Side-chain changes in a minibinder against a retron-type RNA-directed DNA polymerase

The target was a retron-type RNA-directed DNA polymerase from Pseudomonadota, or possibly one domain of it: MARPWKRKFLGYAITIYRKETRVRAAPESLRRLMDRVRELLRKGRGRSLPHTIEVLNPVLRGWANYFRLTANMRTLDELDWWLRRKLRCLLWRQWKTPKTRERRLISLGLRPERAWKSSVNGRGPWWNSASKHMNQAVPTLYFVKMGLVSLRSTVQGLQRIN

The starting design was a 78-residue minibinder with four helices: QDEDELIKFLADEILDMLKENDFFFAGFSYKEIKKIVKEVLKEADDDASTDDLKDLVEDFLILFLFFGGHEDFLKFFQ

The predicted pose of the binder on its target:
Amino acid sequence: MARPWKRKFLGYAITIYRKETRVRAAPESLRRLMDRVRELLRKGRGRSLPHTIEVLNPVLRGWANYFRLTANMRTLDELDWWLRRKLRCLLWRQWKTPKTRERRLISLGLRPERAWKSSVNGRGPWWNSASKHMNQAVPTLYFVKMGLVSLRSTVQGLQRIN
Amino acid sequence: QDEDELIKFLADEILDMLKENDFFFAGFSYKEIKKIVKEVLKEADDDASTDDLKDLVEDFLILFLFFGGHEDFLKFFQ
């Protein structure tokens, strides 16, 4: 059974769709994407990042194909940012202890004093996943090299082909 | 009660994160963020961590950016 909050949100999204004729009423589809990503990351907390990307990519490609006509590129950029942030959060959680976090950050290019300070900053995984030290250690290029699908690039490619 | 303090804490944390990510900044006011936090708290599982709550609030903010103006979004939570 859907929660009342989810039904309220769906009602709002349908209203926005009707007012914005260029939006193809994909609020359920976007919510399903976000719920699927949350579920995959929750269930797969022990998975390696490459394996997580392997599981995630088909979901991202399928959604991009469905939603290719309705989103602007800035919004897709923000979804790509959101995805990278979820994956950085996964890594931070997997690194479990400040000592492990320090060592991982050093191995990813941070200076030792900054790596330690970042590892003991008292903030949770959610905050650290968006932090400057995590963005530096695990930048966009890191995910590109691992083959993470970009929603922006996929939609843009689909629109060029028709 | 402590719920008001939790709302303030969560809203402060969300605003702090948005300020650290200028690329992602969408102009959300503190009042708007607090309202989203309040709605999330009404529907959250009793055992949800503050990290889980912030993650869910962020998902709402993303959906809001996708579907238009935040003032219209908040109107439908009334």
């Amino acid at each position: 059974m859907a929660r009342p909050w989810k039904r309220k949100f769906l009602g709002y999204a349908i209203t926005i769709y009707r007012k914005e004729t260029r939006v193809r009423a994909a609020p359920e589809s976007l919510r399903r994407l976000m719920d699927r990503v949350r579920e995959l990351l929750r269930k797969g907390r022990g998975r390696s990042l490459p394996h997580t990307i392997e599981v995630l990519n088909p979901v991202l490609r399928g959604w991009a194909n469905y939603f290719r006509l309705t989103a602007n590129m800035r919004t897709l950029d923000e979804l790509d940012w959101w995805l990278r942030r979820k994956l950085r959060c996964l890594l931070w959680r997997q690194w479990k202890t400040p000592k492990t976090r320090e060592r991982r950050l050093i191995s990813l290019g941070l200076r030792p004093e900054r790596a330690w300070k970042s590892s003991v900053n008292g903030r949770g995984p959610w905050w650290n996943s968006a932090s400057k030290h995590m963005n530096q250690a695990v930048p966009t290029l890191y995910f590109v090299k691992m083959g993470l699908v970009s929603l922006r690039s996929t939609v843009q490619g689909l629109q060029r082909i028709n | 009660q402590d719920e008001d303090e939790l709302i303030k804490f969560l809203a402060d944390e969300i605003l702090d994160m948005l300020k650290e990510n200028d690329f992602f900044f969408a102009g959300f006011s503190y009042k708007e963020i607090k309202k989203i936090v309040k709605e999330v708290l009404k529907e959250a599982d009793d055992d949800a961590s503050t990290d889980d709550l912030k993650d869910l609030v962020e998902d709402f903010l993303i959906l809001f950016l996708f579907f238009g103006g935040h003032e219209d979004f908040l109107k439908f939570f009334q």

The site was largely helical. Binder helix 3 lay against hydrophobic target residues, including F9, L30, M34 and W82, and paired its acidic side chains with target R38, R85, K86 and R93. Helix 1 and the following loop met target E78, W81, R123 and W126. All structures and outcomes described here were computed, not measured in experiments. Each candidate was made from, and compared with, the best design so far, called the reference.

(1) D55P/F66Y changed two helix 3 residues: an aspartate paired with target R38 and K86, and a phenylalanine resting on target L30, T75 and L79. The combination appeared strongly detrimental to predicted binding and was dropped. The binder could not be placed reliably. Proline probably disturbed the helix as well as removing a charge, but neither change was tested alone.

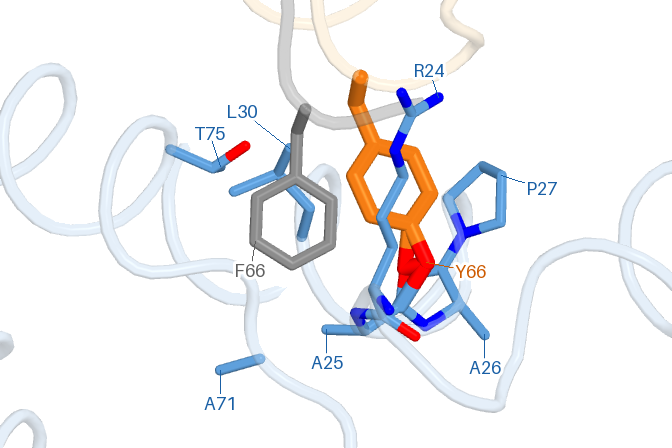
F66Y near target P27, L30 and T75, with the old side chain gray, the new one orange and target residues blue. In every panel, a dashed line is a polar contact in that particular model; a bond that most other predictions lack is treated as absent in the text.

(2) M17I/D55E replaced a helix 1 methionine lying against target W81, W126 and A130, and lengthened the aspartate paired with target R38 and K86. Under these changes, predicted affinity went up sharply, and the candidate became the reference. I17 only grazed target R85, W127 and A130, while E55 formed salt bridges with target K86 and R93 and leaned on W126. Binder D51 lost target R93 but gained a hydrogen bond to the W127 backbone. Glutamate's longer reach may have suited this basic patch, although the credit could not be divided between the changes.

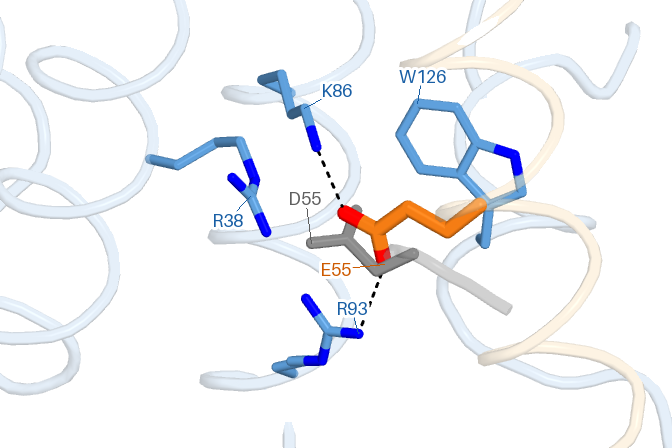
D55E among target R38, K86, R93 and W126.

(3) E20H altered a helix 1 glutamate that had no lasting contact with the target. The design was predicted to bind worse and was set aside. H20 brushed target K132, and binder F66 lost contact with target L79. Removing a negative charge near the lysine may have cost some attraction.

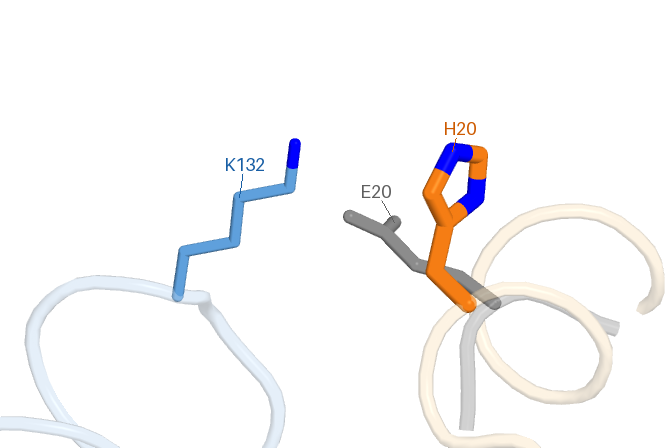
E20H beside target K132.

(4) E39D/D51N shortened a helix 2 glutamate that skimmed target F9 and neutralized a helix 3 aspartate that sat against target G124, P125 and W126, hydrogen bonding to the backbone of W126 and W127. This made for a far worse predicted binder, with no dependable pose. Asparagine would probably accept those bonds less strongly than aspartate, though E39D may also have contributed.

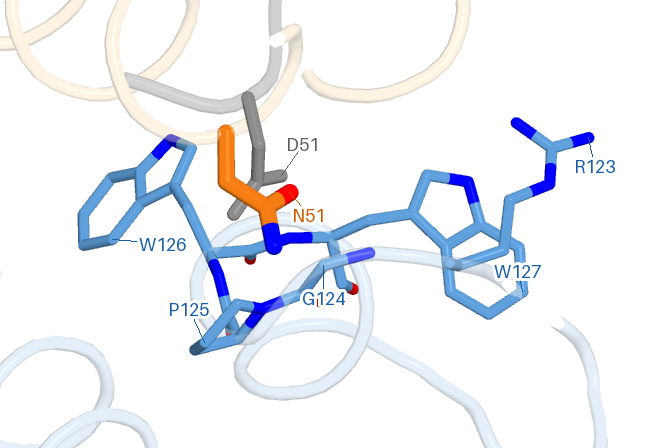
D51N laid onto the earlier pose, beside target R123 through W127.

(5) L56Y replaced a helix 3 leucine in contact with target W5. Set against the reference, its computed affinity came out about even, and leucine was retained. Y56 found no steady partner, the pose shifted, and binder D45 lost its salt bridge to target R3. These contacts apparently mattered little.

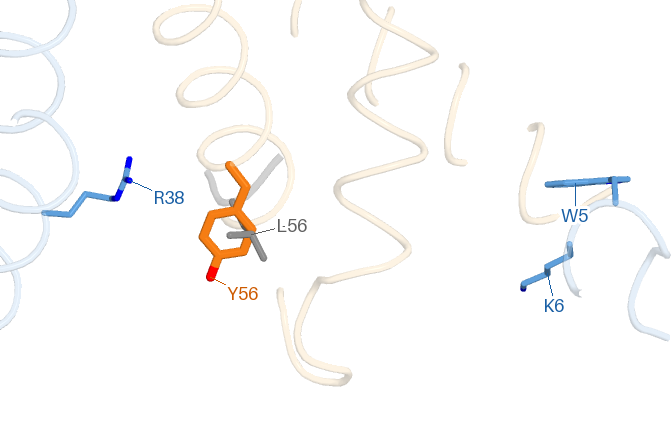
L56Y with target W5, K6 and R38.

(6) F23R changed a loop phenylalanine lying on target E78 and W81. It appeared beneficial to predicted binding and joined M17I/D55E in the reference. R23 kept the contact with target W81 and added a salt bridge to E78. Arginine plausibly suited both neighbours, offering a long side chain to the ring and a positive charge to the acid.

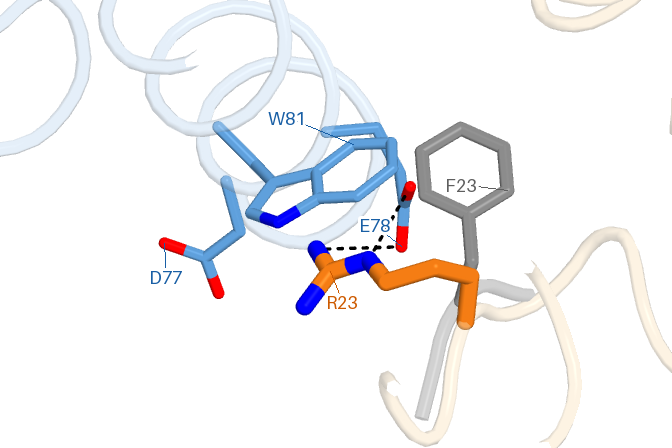
F23R with target D77, E78 and W81.

(7) E13R reversed the charge of a helix 1 residue paired with target R123. Under this change, modelled affinity went down steeply. R13 had no stable partner, and in the shifted pose binder I17 and N21 lost contacts with target W127, W81 and A130. Replacing attraction with repulsion probably loosened helix 1.

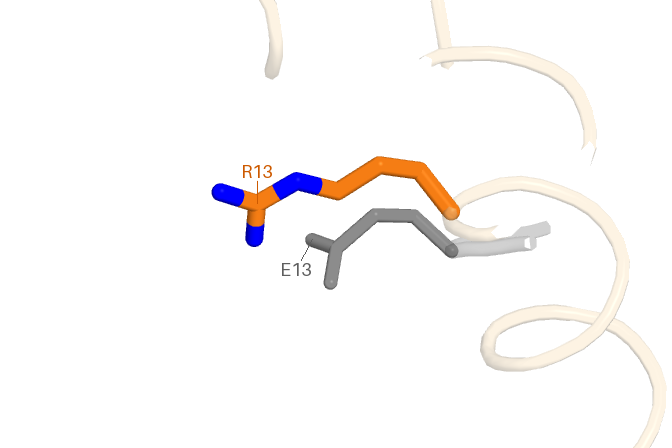
E13R, with the old binder laid onto the new pose and no target residue near enough to draw.

(8) N21F replaced a helix 1 asparagine that touched target W81 and hydrogen bonded to target N135 and the A130 backbone. The change was predicted to make the design bind far worse. F21 made no lasting contact, the binder moved, and its E13 separated from target R123. The bulky ring could not supply the amide's hydrogen bonds, which likely explained the loss.

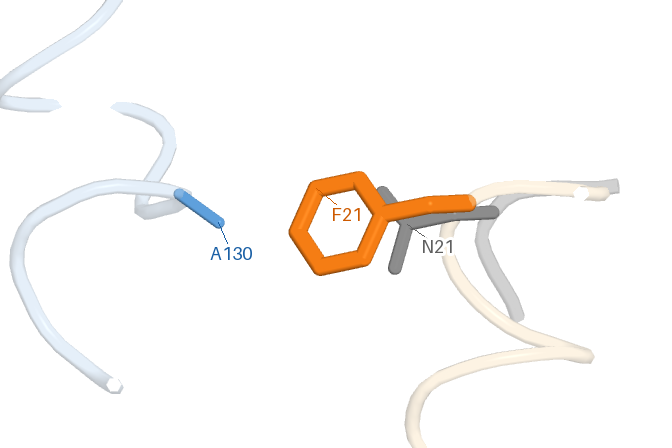
N21F near target A130, with the old binder laid onto the new pose.

(9) I62Y enlarged a helix 3 residue nestled against target M34 and W82. It made for a much poorer binder in the prediction. Y62 kept both partners and reached target W81, but the pose changed and binder E13, I17 and N21 lost contacts. The ring seemed too large to fit without displacing helix 1.

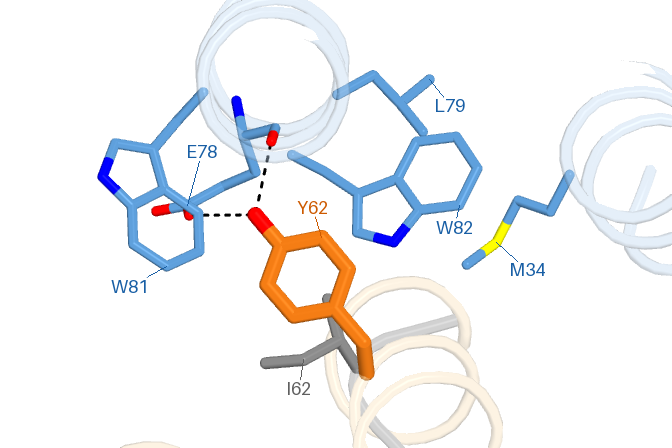
I62Y among target M34, W81 and W82, with the old binder laid onto the new pose.

(10) D52E lengthened a helix 3 aspartate in marginal contact with target R93. Its expected affinity came out level with the reference, which was kept. E52 had no steady contact, suggesting that neither acid contributed much.

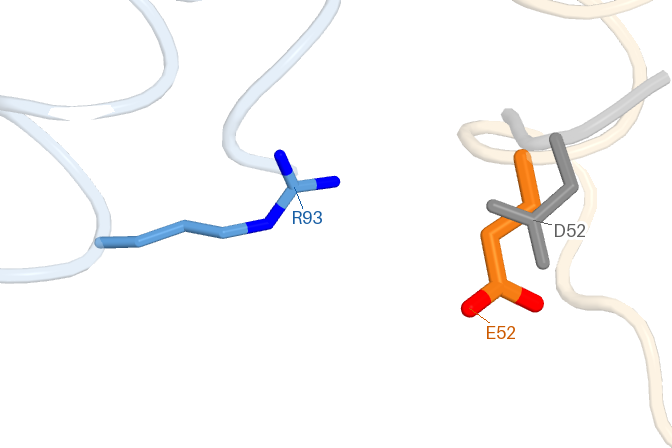
D52E near target R93.

(11) K75H replaced a helix 4 lysine that only just reached target E20. It appeared inconsequential for predicted binding and was not adopted. H75 did not engage the target, consistent with a peripheral position.

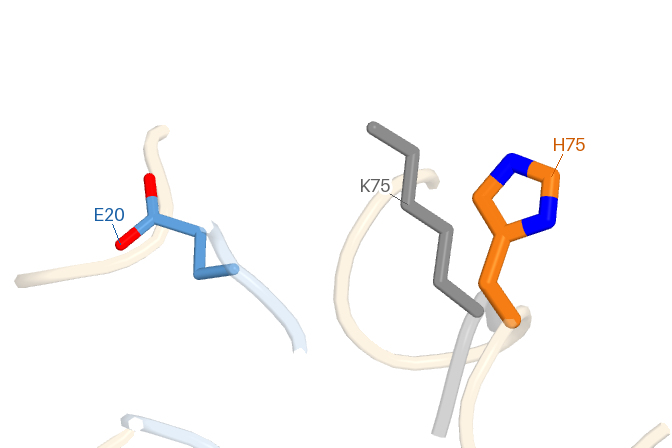
K75H near target E20.

(12) N21F/F64Y removed the asparagine contacting target W81, A130 and N135, and added a hydroxyl to a helix 3 ring resting on target I16. Predicted affinity went down markedly. Neither new residue held a contact, and in the altered pose binder E13, I17 and R23 each lost a partner. Since N21F alone had caused a large predicted loss, the effect of F64Y remained unclear.

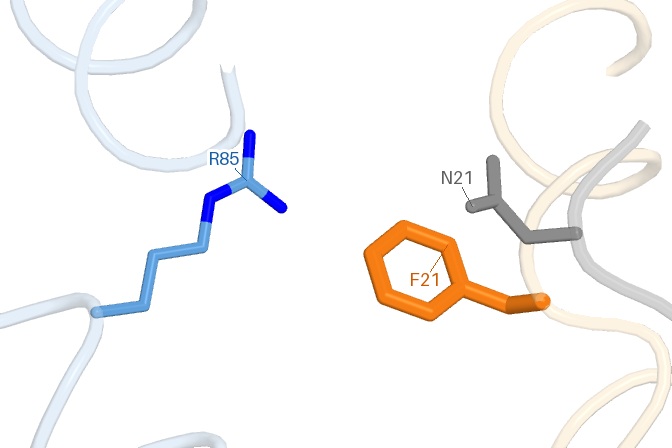
N21F near target R85, with the old binder laid onto the new pose.

(13) N21F/E71G combined the same asparagine change with glycine in place of a helix 4 glutamate that lacked steady target contacts. The candidate was predicted to bind far worse. Neither F21 nor G71 engaged the target, and helix 1 again lost target R123 and W127 as the binder shifted. N21F was probably sufficient to account for this.

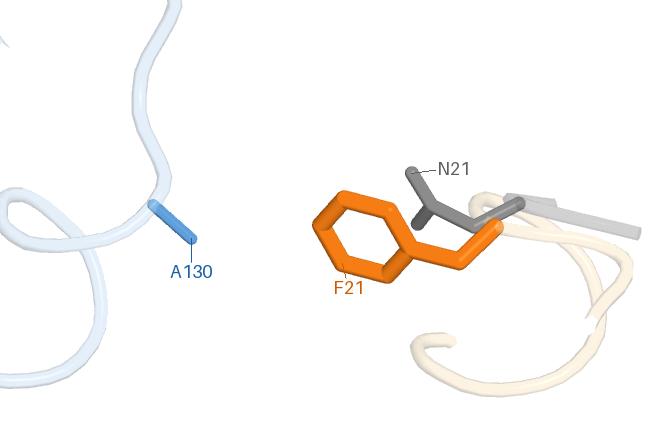
N21F beside target A130, with the old binder laid onto the new pose.

(14) R23K/E58Q changed the loop arginine contacting target E78 and W81, and a helix 3 glutamate that paired with target R85 and hydrogen bonded to W126. Together they made for a far weaker modelled binder. K23 merely brushed target R74 and E78, while Q58 lay against target W81 and W126 without the former polar bonds, and the pose shifted. Losing both salt bridges was a likely cause, although their shares were unresolved.

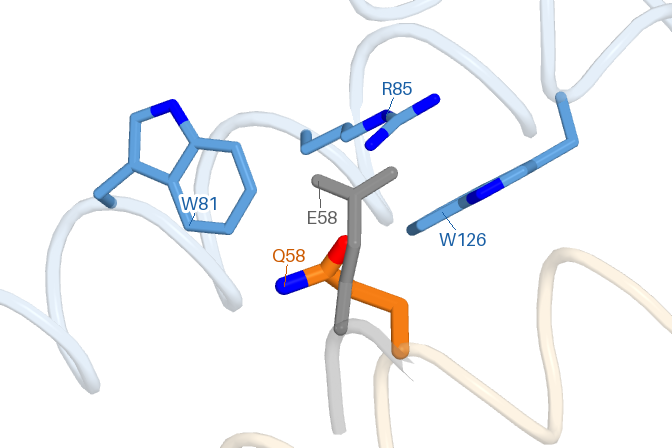
E58Q with target W81, R85 and W126.

(15) N21F/R23P replaced the asparagine bonded to target A130 and N135 and the arginine paired with target E78, both of which touched target W81. Its predicted affinity came out far behind the reference. Neither replacement kept a steady contact, and the binder was displaced. Proline may have distorted the loop, but N21F could have explained the result by itself.

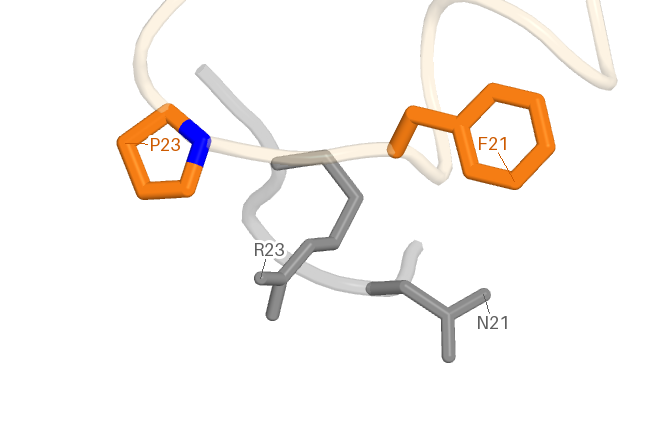
N21F/R23P, with the old binder laid onto the new pose and no target residue near enough to draw.

(16) E58Y exchanged the glutamate bonded to target R85 and W126 for an aromatic residue. It appeared detrimental to predicted binding. Y58 settled against target W81, W82 and W126, but the salt bridge and hydrogen bond disappeared, and helix 1 lost contacts as the pose moved. Aromatic packing apparently could not replace the carboxylate.

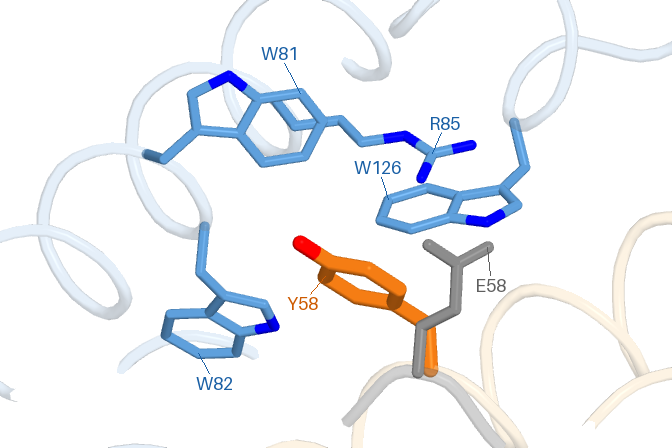
E58Y among target W81, W82, R85 and W126.

(17) R23P/F60D replaced the arginine contacting target E78 and W81, and a helix 3 phenylalanine lying on target F9 and Y12. Under these changes, computed affinity fell sharply. Both positions lost their contacts and the pose shifted. The missing salt bridge and a charge facing an aromatic patch were both plausible causes, and neither was isolated.

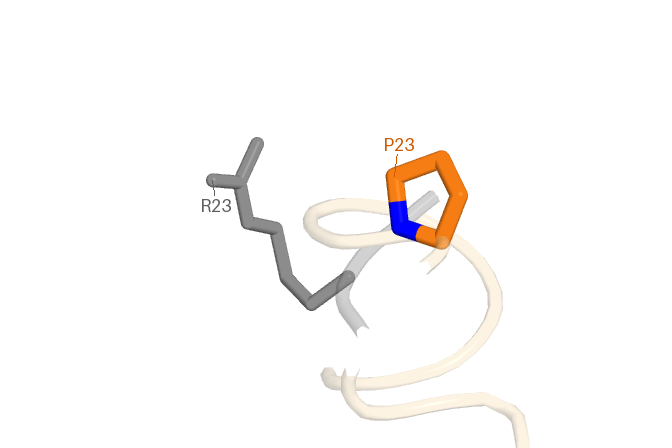
R23P, with the old binder laid onto the new pose and no target residue near enough to draw.

The best design overall carried M17I/F23R/D55E and was predicted to bind far better than the start, with a confidently modelled interface: QDEDELIKFLADEILDILKENDRFFAGFSYKEIKKIVKEVLKEADDDASTDDLKELVEDFLILFLFFGGHEDFLKFFQ

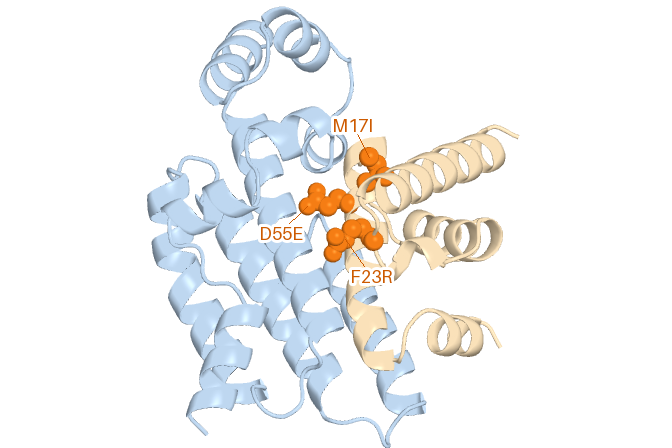
The final complex, with the target pale blue, the binder pale orange and the side chains changed by M17I/F23R/D55E as orange spheres.

The predictions favored a helix 3 that combined acidic and hydrophobic side chains. Binder D51 bonded to the backbone of target W126 and W127, while binder E55, E58 and D59 paired with target K86, R85 and R38. Binder F60, I62, L63, F66 and F67 covered the hydrophobic surface around target F9, I16, L30, M34 and W82. Single changes supported glutamate at 58 and the compact isoleucine at 62 over tyrosine. The other assignments rested on combined changes or on contacts alone, and E55 was favored only as tested together with I17.

On helix 1 and its loop, the predictions favored specific polar partners: an acid at 13 for target R123, glutamate at 20 near target K132, asparagine at 21 for target A130 and N135, and arginine at 23 for target E78 and W81. They disfavored charge reversal at 13 and aromatic rings at 21, 58 and 62, as well as the combinations that introduced proline, neutralized D51 or E58, or put a charge at 60. The changes tried at binder positions 52, 56 and 75 were tolerated but brought no predicted gain.